# Minibinder mutations against a YdhG-like domain

A tryptophan, with its broad two-ring side chain, sits on a strand of the target, a YdhG-like domain-containing protein. It is a useful landmark for following a 66-residue minibinder through a series of mutations. All structures and binding outcomes described here are computed predictions, and none comes from an experiment.

Target sequence: MTSGTDLGHSHPARHRLATTAEQKTKPTDASVADFLDSASPARRREEGHTLARIFTEVTGERPVMWGPSIVGYGSFLYVSPANPRTRGTWFKTGFSPRKAQLTFYGLKDLPAADAVLPRLGTFTEGAGCVYVKKLEDIDLDVLRELIAIAWSRMDDAVAG

Starting binder sequence: MKVYTIDVDGIEVKVVRHNHEMAAVYTITFEYKGEPYELSFLTDDETDISKDDIKEYVRDFIASIN

Predicted starting complex, target first:
Amino acid sequence: MTSGTDLGHSHPARHRLATTAEQKTKPTDASVADFLDSASPARRREEGHTLARIFTEVTGERPVMWGPSIVGYGSFLYVSPANPRTRGTWFKTGFSPRKAQLTFYGLKDLPAADAVLPRLGTFTEGAGCVYVKKLEDIDLDVLRELIAIAWSRMDDAVAG
Amino acid sequence: MKVYTIDVDGIEVKVVRHNHEMAAVYTITFEYKGEPYELSFLTDDETDISKDDIKEYVRDFIASIN
Repeated sequence: MTSGTDLGHSHPARHRLATTAEQKTKPTDASVADFLDSASPARRREEGHTLARIFTEVTGERPVMWGPSIVGYGSFLYVSPANPRTRGTWFKTGFSPRKAQLTFYGLKDLPAADAVLPRLGTFTEGAGCVYVKKLEDIDLDVLRELIAIAWSRMDDAVAG
Repeated sequence: MKVYTIDVDGIEVKVVRHNHEMAAVYTITFEYKGEPYELSFLTDDETDISKDDIKEYVRDFIASIN
């Protein structure tokens, strides 16, 4: 509507009210082992457990379920660059063994990670995720390197 | 980045979805009774918040301020 017709006066109108931000993906008390055991097909169950071992070994921490399907490691304060009022506690890195593909979180969009990622093997990308059809399609030593980079990201994010 | 509008009980609601790293941020803006409002969601990069869920959230918010 034409609400701004007379706003040329000395009283600038307020255009937006601050309201709420909500976080949909949160840590849960759900069992990671039960989740990994529920994956299908059988190869995906095996791959999920292999990934949990690798991520746990590199990070030195135990996984937590984030939302219904993300096996996440660590936490930090995420603040959206696009909207600083949108913030929340987030995991540093993790994975989801989905039926169609393995999804990896935190392995891209960092200069050090972007330099290493081309050596991973056969993968595709989403906006913030790396997708892998099968673990045999990638070099697990490179994956470990990427996890280590993601694990250290909080120090770099704070400095930047 | 995805930009679209939805109708919520006659209110035109603009939705902007940004992905950054492994997170997605929805910014939802509309005008109600002459006042502008902004709501937001933080979710993982693979979760899409449905239009129906956004409509319900806006309705619940409007109910909360009446």

Each round mutates the running best and is compared with it. At first this is the starting design, which has no reliable placement on the target, so its contacts are unknown.

## Round 1: M22S

Binder Met22, a loop residue with no assignable partners, becomes a small, polar serine. The variant is predicted to bind about as tightly as the start, which remains the running best. Ser22 hydrogen bonds to target Trp90 and rests against Phe91 and Tyr105, but these contacts bring no evident advantage.

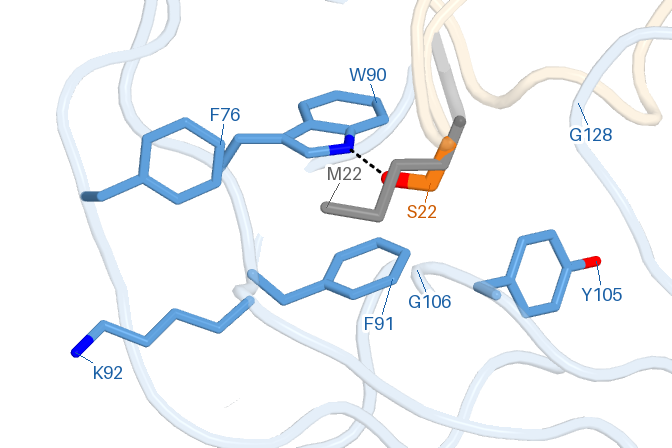
M22S near target Phe76, Trp90, Phe91 and Tyr105, with the old side chain in gray, the new one in orange and target residues in blue. Throughout, dashed lines are the polar contacts of just the one model drawn; the text follows the consensus of the predictions, so the two can differ.

## Round 2: E38K

Lysine reverses the charge of Glu38, on the binder's fourth strand, whose contacts are unknown. Predicted binding is weaker, and the mutation is dropped. The variant has no reliable placement either, so a preference for negative charge here is only a guess.

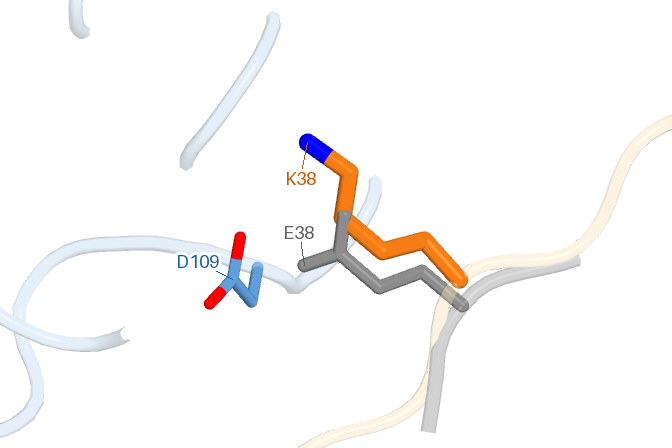
E38K near target Asp109, with the old binder laid onto the new pose.

## Round 3: F61N

Phe61, in the binder's helix and without known partners, trades its aromatic ring for asparagine's amide. The prediction hardly moves, and the start is kept. The complex remains too uncertain to interpret.

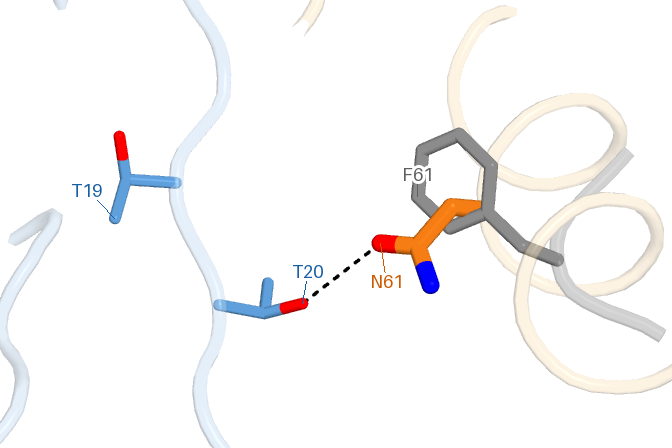
F61N with target Thr19 and Thr20.

## Round 4: E46F

Binder Glu46, a loop residue with undetermined contacts, becomes a hydrophobic phenylalanine. This variant is predicted to bind more weakly and is set aside. It offers no trustworthy contacts to explain the loss.

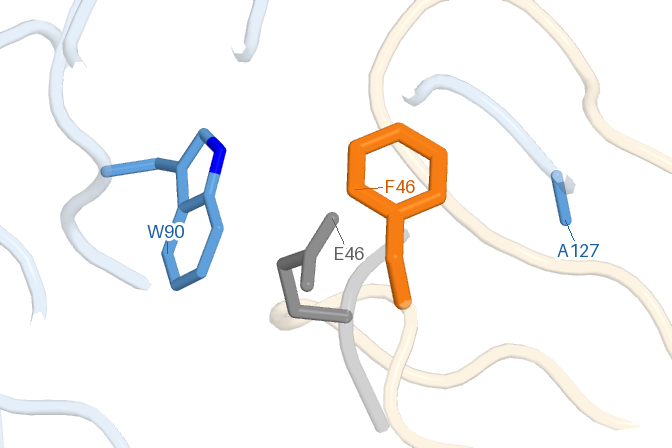
E46F near target Trp90 and Ala127, with the old binder laid onto the new pose.

## Round 5: E31W

On the binder's third strand, tryptophan replaces Glu31, whose partners are likewise unknown. Predicted binding stays about level, so the start stands. Trp31 makes no lasting contact with the target, which may be why so large a change matters so little.

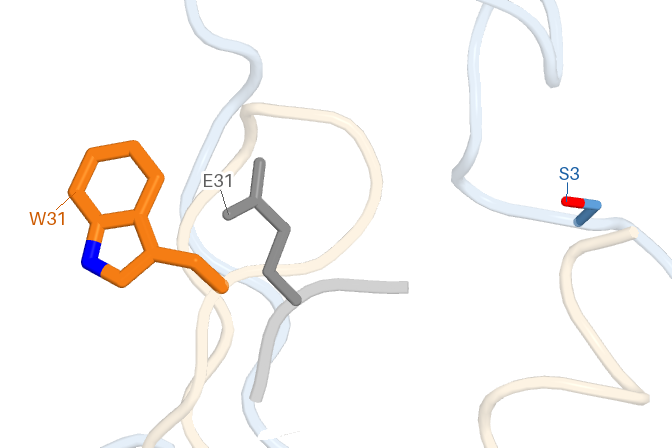
E31W with target Ser3.

## Round 6: F41Y

Binder Phe41, on the fourth strand and with no assigned contacts, gains a hydroxyl to become tyrosine. The variant is predicted to bind more tightly and becomes the running best.

The binder now has a credible placement, with Tyr41 lying against target Glu22. Next door, the backbone of binder Leu42 hydrogen bonds to the backbone of target Glu22 and Lys24, much as strands pair in a sheet. A ring with a polar tip plausibly suits this charged target loop better than a purely hydrophobic one.

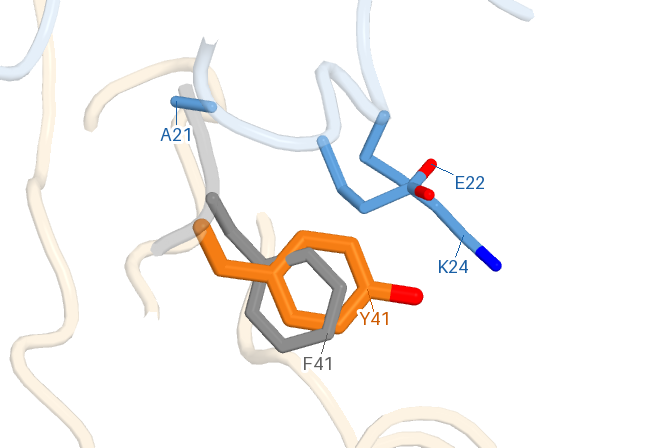
F41Y with target Ala21, Glu22 and Lys24.

## Round 7: A23W and L42R

Binder Ala23 becomes tryptophan and Leu42 becomes arginine. Ala23, on the third strand, touches target Tyr78 and Trp90. Leu42, besides its backbone bonds, contacts target Gln23, Tyr78, Thr86 and Trp90.

The pair is predicted to bind far more weakly and is discarded. The binder loses its defined placement. Both new side chains are larger and one is charged, so they may crowd the target's aromatic patch, but their effects cannot be separated.

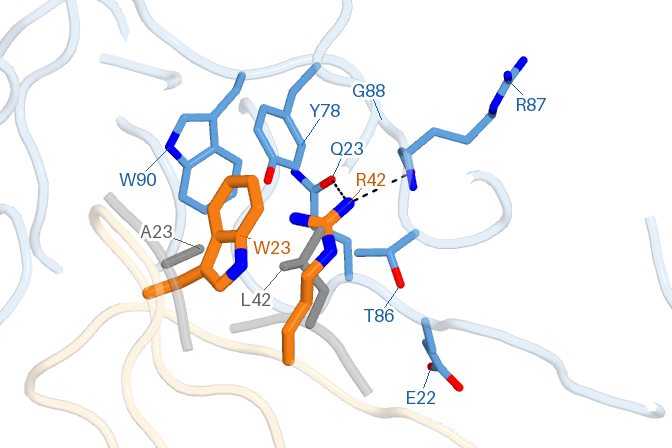
A23W and L42R with target Gln23, Tyr78, Thr86 and Trp90.

## Round 8: E38R

Arginine replaces binder Glu38, which in the running best hydrogen bonds to target Asn83 and forms a salt bridge with Arg85. Binding is predicted to weaken, so glutamate stays. The new complex is too uncertain to give contacts. Repulsion from target Arg85 is a reasonable inference, and it would also fit the lysine result in round 2.

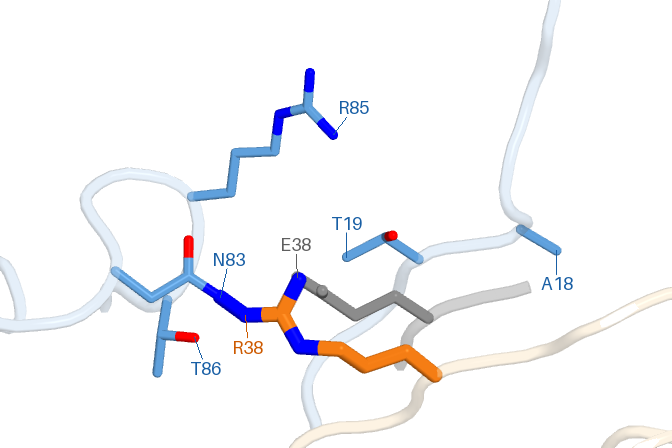
E38R with target Asn83, Arg85 and Thr86.

## Round 9: E21R

Binder Glu21 becomes arginine. This loop glutamate forms a salt bridge with target Arg153 and a backbone hydrogen bond with Gly128. The variant is predicted to bind about equally well and is not carried forward.

Arg21 instead hydrogen bonds to the backbone of target Asp109. Binder His20 gains a hydrogen bond to target Tyr78, binder Glu46 reaches target Tyr105, and binder Met22 exchanges target Phe76 for Met154. These adjustments may offset the lost salt bridge.

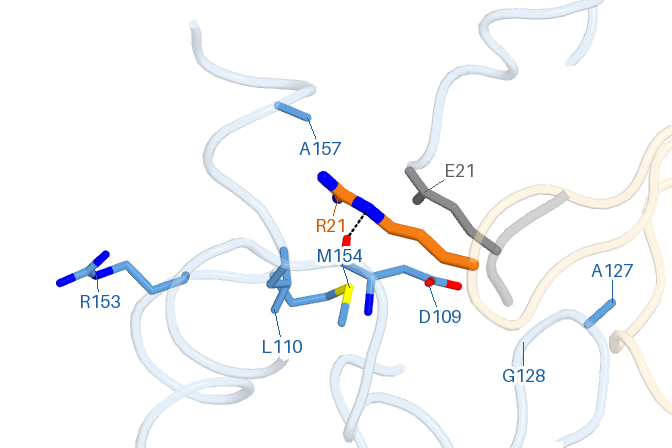
E21R with target Asp109, Gly128 and Arg153.

## Round 10: L42I

Isoleucine replaces binder Leu42, which pairs with the target's backbone and touches its Gln23, Tyr78, Thr86 and Trp90. Predicted binding is far weaker, and leucine is retained.

No dependable placement survives. Isoleucine has the same atoms as leucine but branches closer to the backbone, where it may obstruct the pairing. Shape seems to matter here beyond hydrophobicity alone.

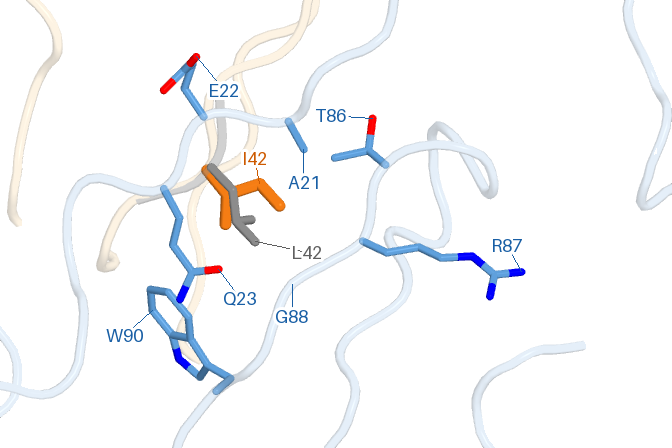
L42I with target Ala21, Glu22, Gln23, Thr86 and Trp90.

## Round 11: M22Q and F61Q

Binder Met22 and Phe61 both become glutamine. Met22 lies against target Phe76 and Trp90, while Phe61 has no persistent target contact. The variant is predicted to bind more weakly and is dropped.

Its position on the target is uncertain. Glutamine may suit the aromatic patch poorly, or losing Phe61 may unsettle the binder's own fold. This round cannot distinguish the two.

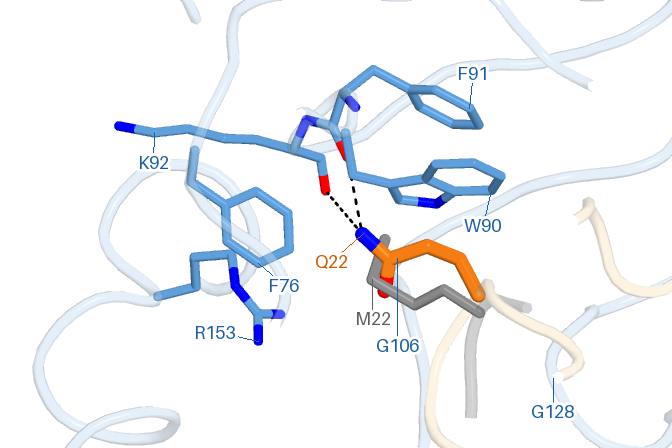
M22Q with target Phe76, Trp90, Phe91 and Lys92.

## Round 12: A23V

Binder Ala23, whose methyl group meets target Tyr78 and Trp90, becomes valine. This design is predicted to bind far more tightly and takes over as the running best, carrying F41Y with it.

Val23 touches the same rings and probably fills the space beside them more completely. Valine is also well suited to strands. Binder His20 gains a hydrogen bond to target Tyr78, while binder Val25 leaves target Thr86 and binder Glu38 loses its salt bridge to target Arg85. That bridge therefore appears dispensable in this design.

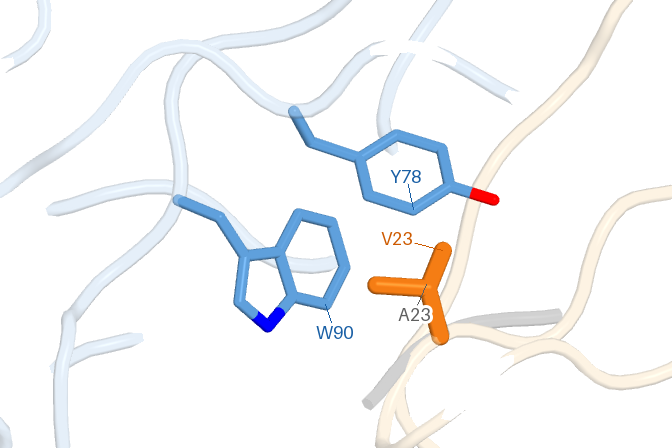
A23V with target Tyr78 and Trp90.

## Round 13: M22S and S40N

Binder Met22 becomes serine and Ser40 becomes asparagine. Met22 now contacts target Phe76, Trp90, Phe91, Lys92, Tyr105 and Gly106. Ser40, on the fourth strand, touches target Ala21, hydrogen bonds to Thr86 and pairs with the backbone of Glu22.

Predicted binding falls sharply, and neither mutation is kept. Ser22 hydrogen bonds to target Trp90 and touches Tyr105, giving up the rest of the pocket. Asn40 preserves the hydrogen bonds but loses target Ala21. M22S alone is neutral in round 1, which casts suspicion on S40N, but that test uses a different background and cannot settle the matter.

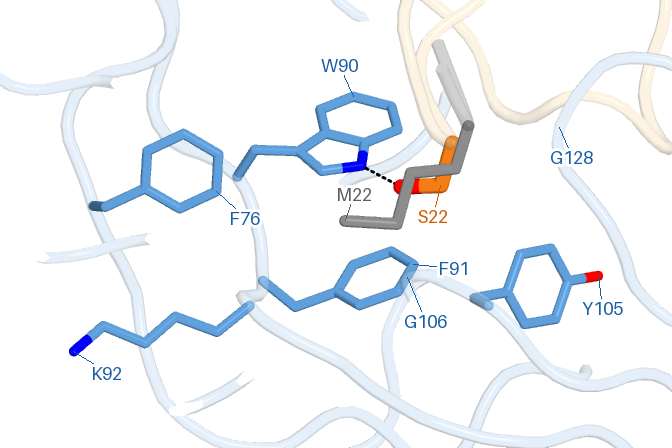
M22S with target Phe76, Trp90, Phe91 and Tyr105.

## Round 14: D44T

Threonine replaces Asp44 at the end of the binder's fourth strand. The aspartate hydrogen bonds to target Thr25 through both backbone and side chain, and sits against Ile70. The variant is predicted to bind much more weakly and is rejected.

Thr44 retains these contacts and adds target Tyr105, while binder Glu46 loses target Arg98. The contacts do not explain so large a drop, though aspartate's charge or shape may matter.

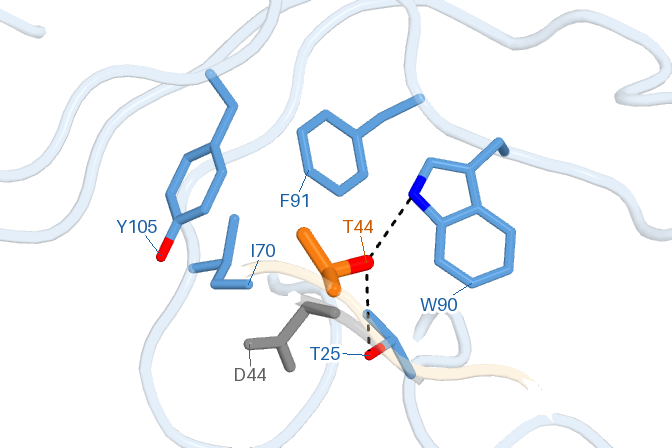
D44T with target Thr25, Ile70 and Tyr105.

## Round 15: E21Q and D45V

In the binder's loops, Glu21 becomes glutamine and Asp45 becomes valine. Glu21 touches target Asp109 and forms a salt bridge with Arg153. Asp45 hydrogen bonds to the backbone of target Ala127 and Gly128, and rests against Ala127 and Cys129.

Tighter binding is predicted, and both mutations join the running best. Gln21 hydrogen bonds to target Arg153 and the backbone of Asp109. Val45 contacts only target Ala127, and binder Glu46 loses target Arg98. A neutral amide both donates and accepts hydrogen bonds, which may suit a spot between opposite charges, and valine may be easier to bury than aspartate. Neither mutation can be credited alone.

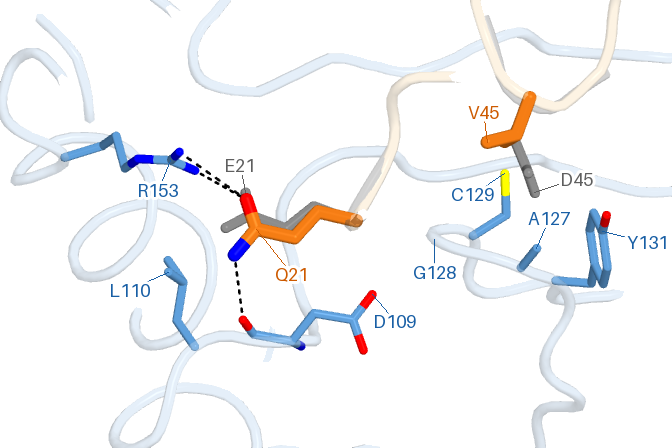
E21Q and D45V with target Asp109, Ala127, Gly128, Cys129 and Arg153.

## Round 16: M22T

Binder Met22, still in the pocket around target Phe76, Trp90, Phe91 and Tyr105, becomes threonine. Predicted binding is essentially unchanged, and methionine stays.

Thr22 hydrogen bonds to target Trp90 and touches Tyr105. Binder His20 reaches target Val158, and binder Gln21 trades its bond to target Arg153 for one to the backbone of Lys108, plus contact with Met154. These gains may compensate for the reduced packing, so filling the pocket does not appear essential.

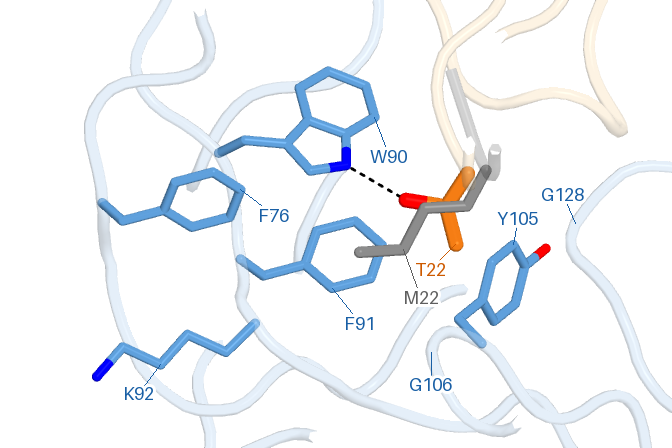
M22T with target Phe76, Trp90, Phe91 and Tyr105.

## Round 17: T43I

Isoleucine replaces binder Thr43, a fourth-strand residue that hydrogen bonds to target Thr25. The variant is predicted to bind more weakly, and threonine is kept.

Lacking a hydroxyl, Ile43 loses that bond and leans on target Lys24. Binder Thr47 and Ile49 lose contact with that lysine, and binder Tyr41 leaves target Gln23. Binder Leu42 gains target Tyr78, Thr86 and Arg87, apparently too little to compensate.

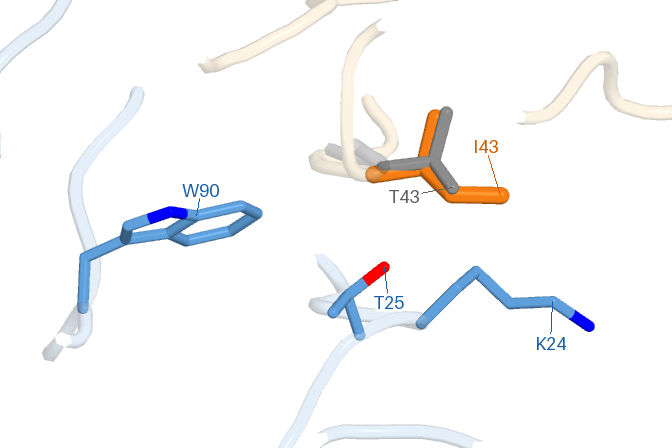
T43I with target Lys24, Thr25 and Trp90.

## The final design

The overall best is the design from round 15, carrying E21Q, A23V, F41Y and D45V. It is predicted to bind far more tightly than the start, and its modelled interface is well defined.

Final binder sequence: MKVYTIDVDGIEVKVVRHNHQMVAVYTITFEYKGEPYELSYLTDVETDISKDDIKEYVRDFIASIN

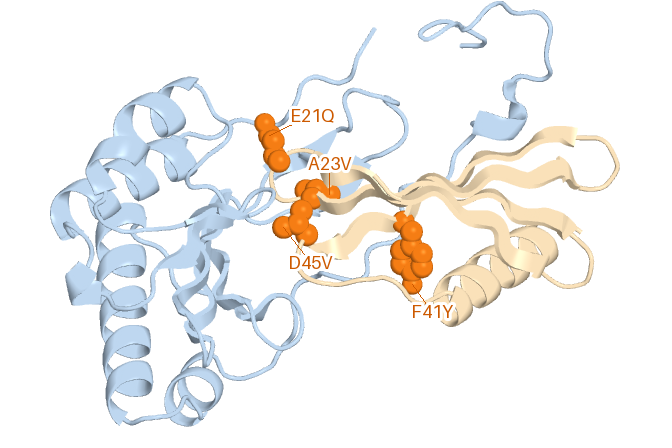
The final complex, with the target in pale blue, the binder in pale orange and side chains that differ from the start as orange spheres.

## What this target wants from a binder

The predictions favor a binder strand, positions 40 to 44, laid along the target loop from Ala21 to Thr25. Binder Ser40 and Leu42 provide backbone pairing, Tyr41 supplies a ring with a polar tip, and Thr43 and Asp44 hydrogen bond to target Thr25. From the binder's helix, Asp53 forms a salt bridge with target Lys24, though no round tests its importance.

Against target Tyr78 and Trp90, they favor a compact hydrophobic side chain at binder position 23, where valine gives the largest predicted gain. Position 22 accepts methionine's broad packing or threonine's hydrogen bond. Neutral Gln21 and hydrophobic Val45 are favored as a pair. Glutamate remains the choice at binder positions 38 and 46, where it hydrogen bonds to target Asn83 and Tyr131, respectively.

The predictions argue against positive charge at binder position 38, isoleucine at 42 or 43, threonine at 44 and, in the starting background, phenylalanine at 46. They also disfavor three combinations: A23W with L42R, M22Q with F61Q, and M22S with S40N.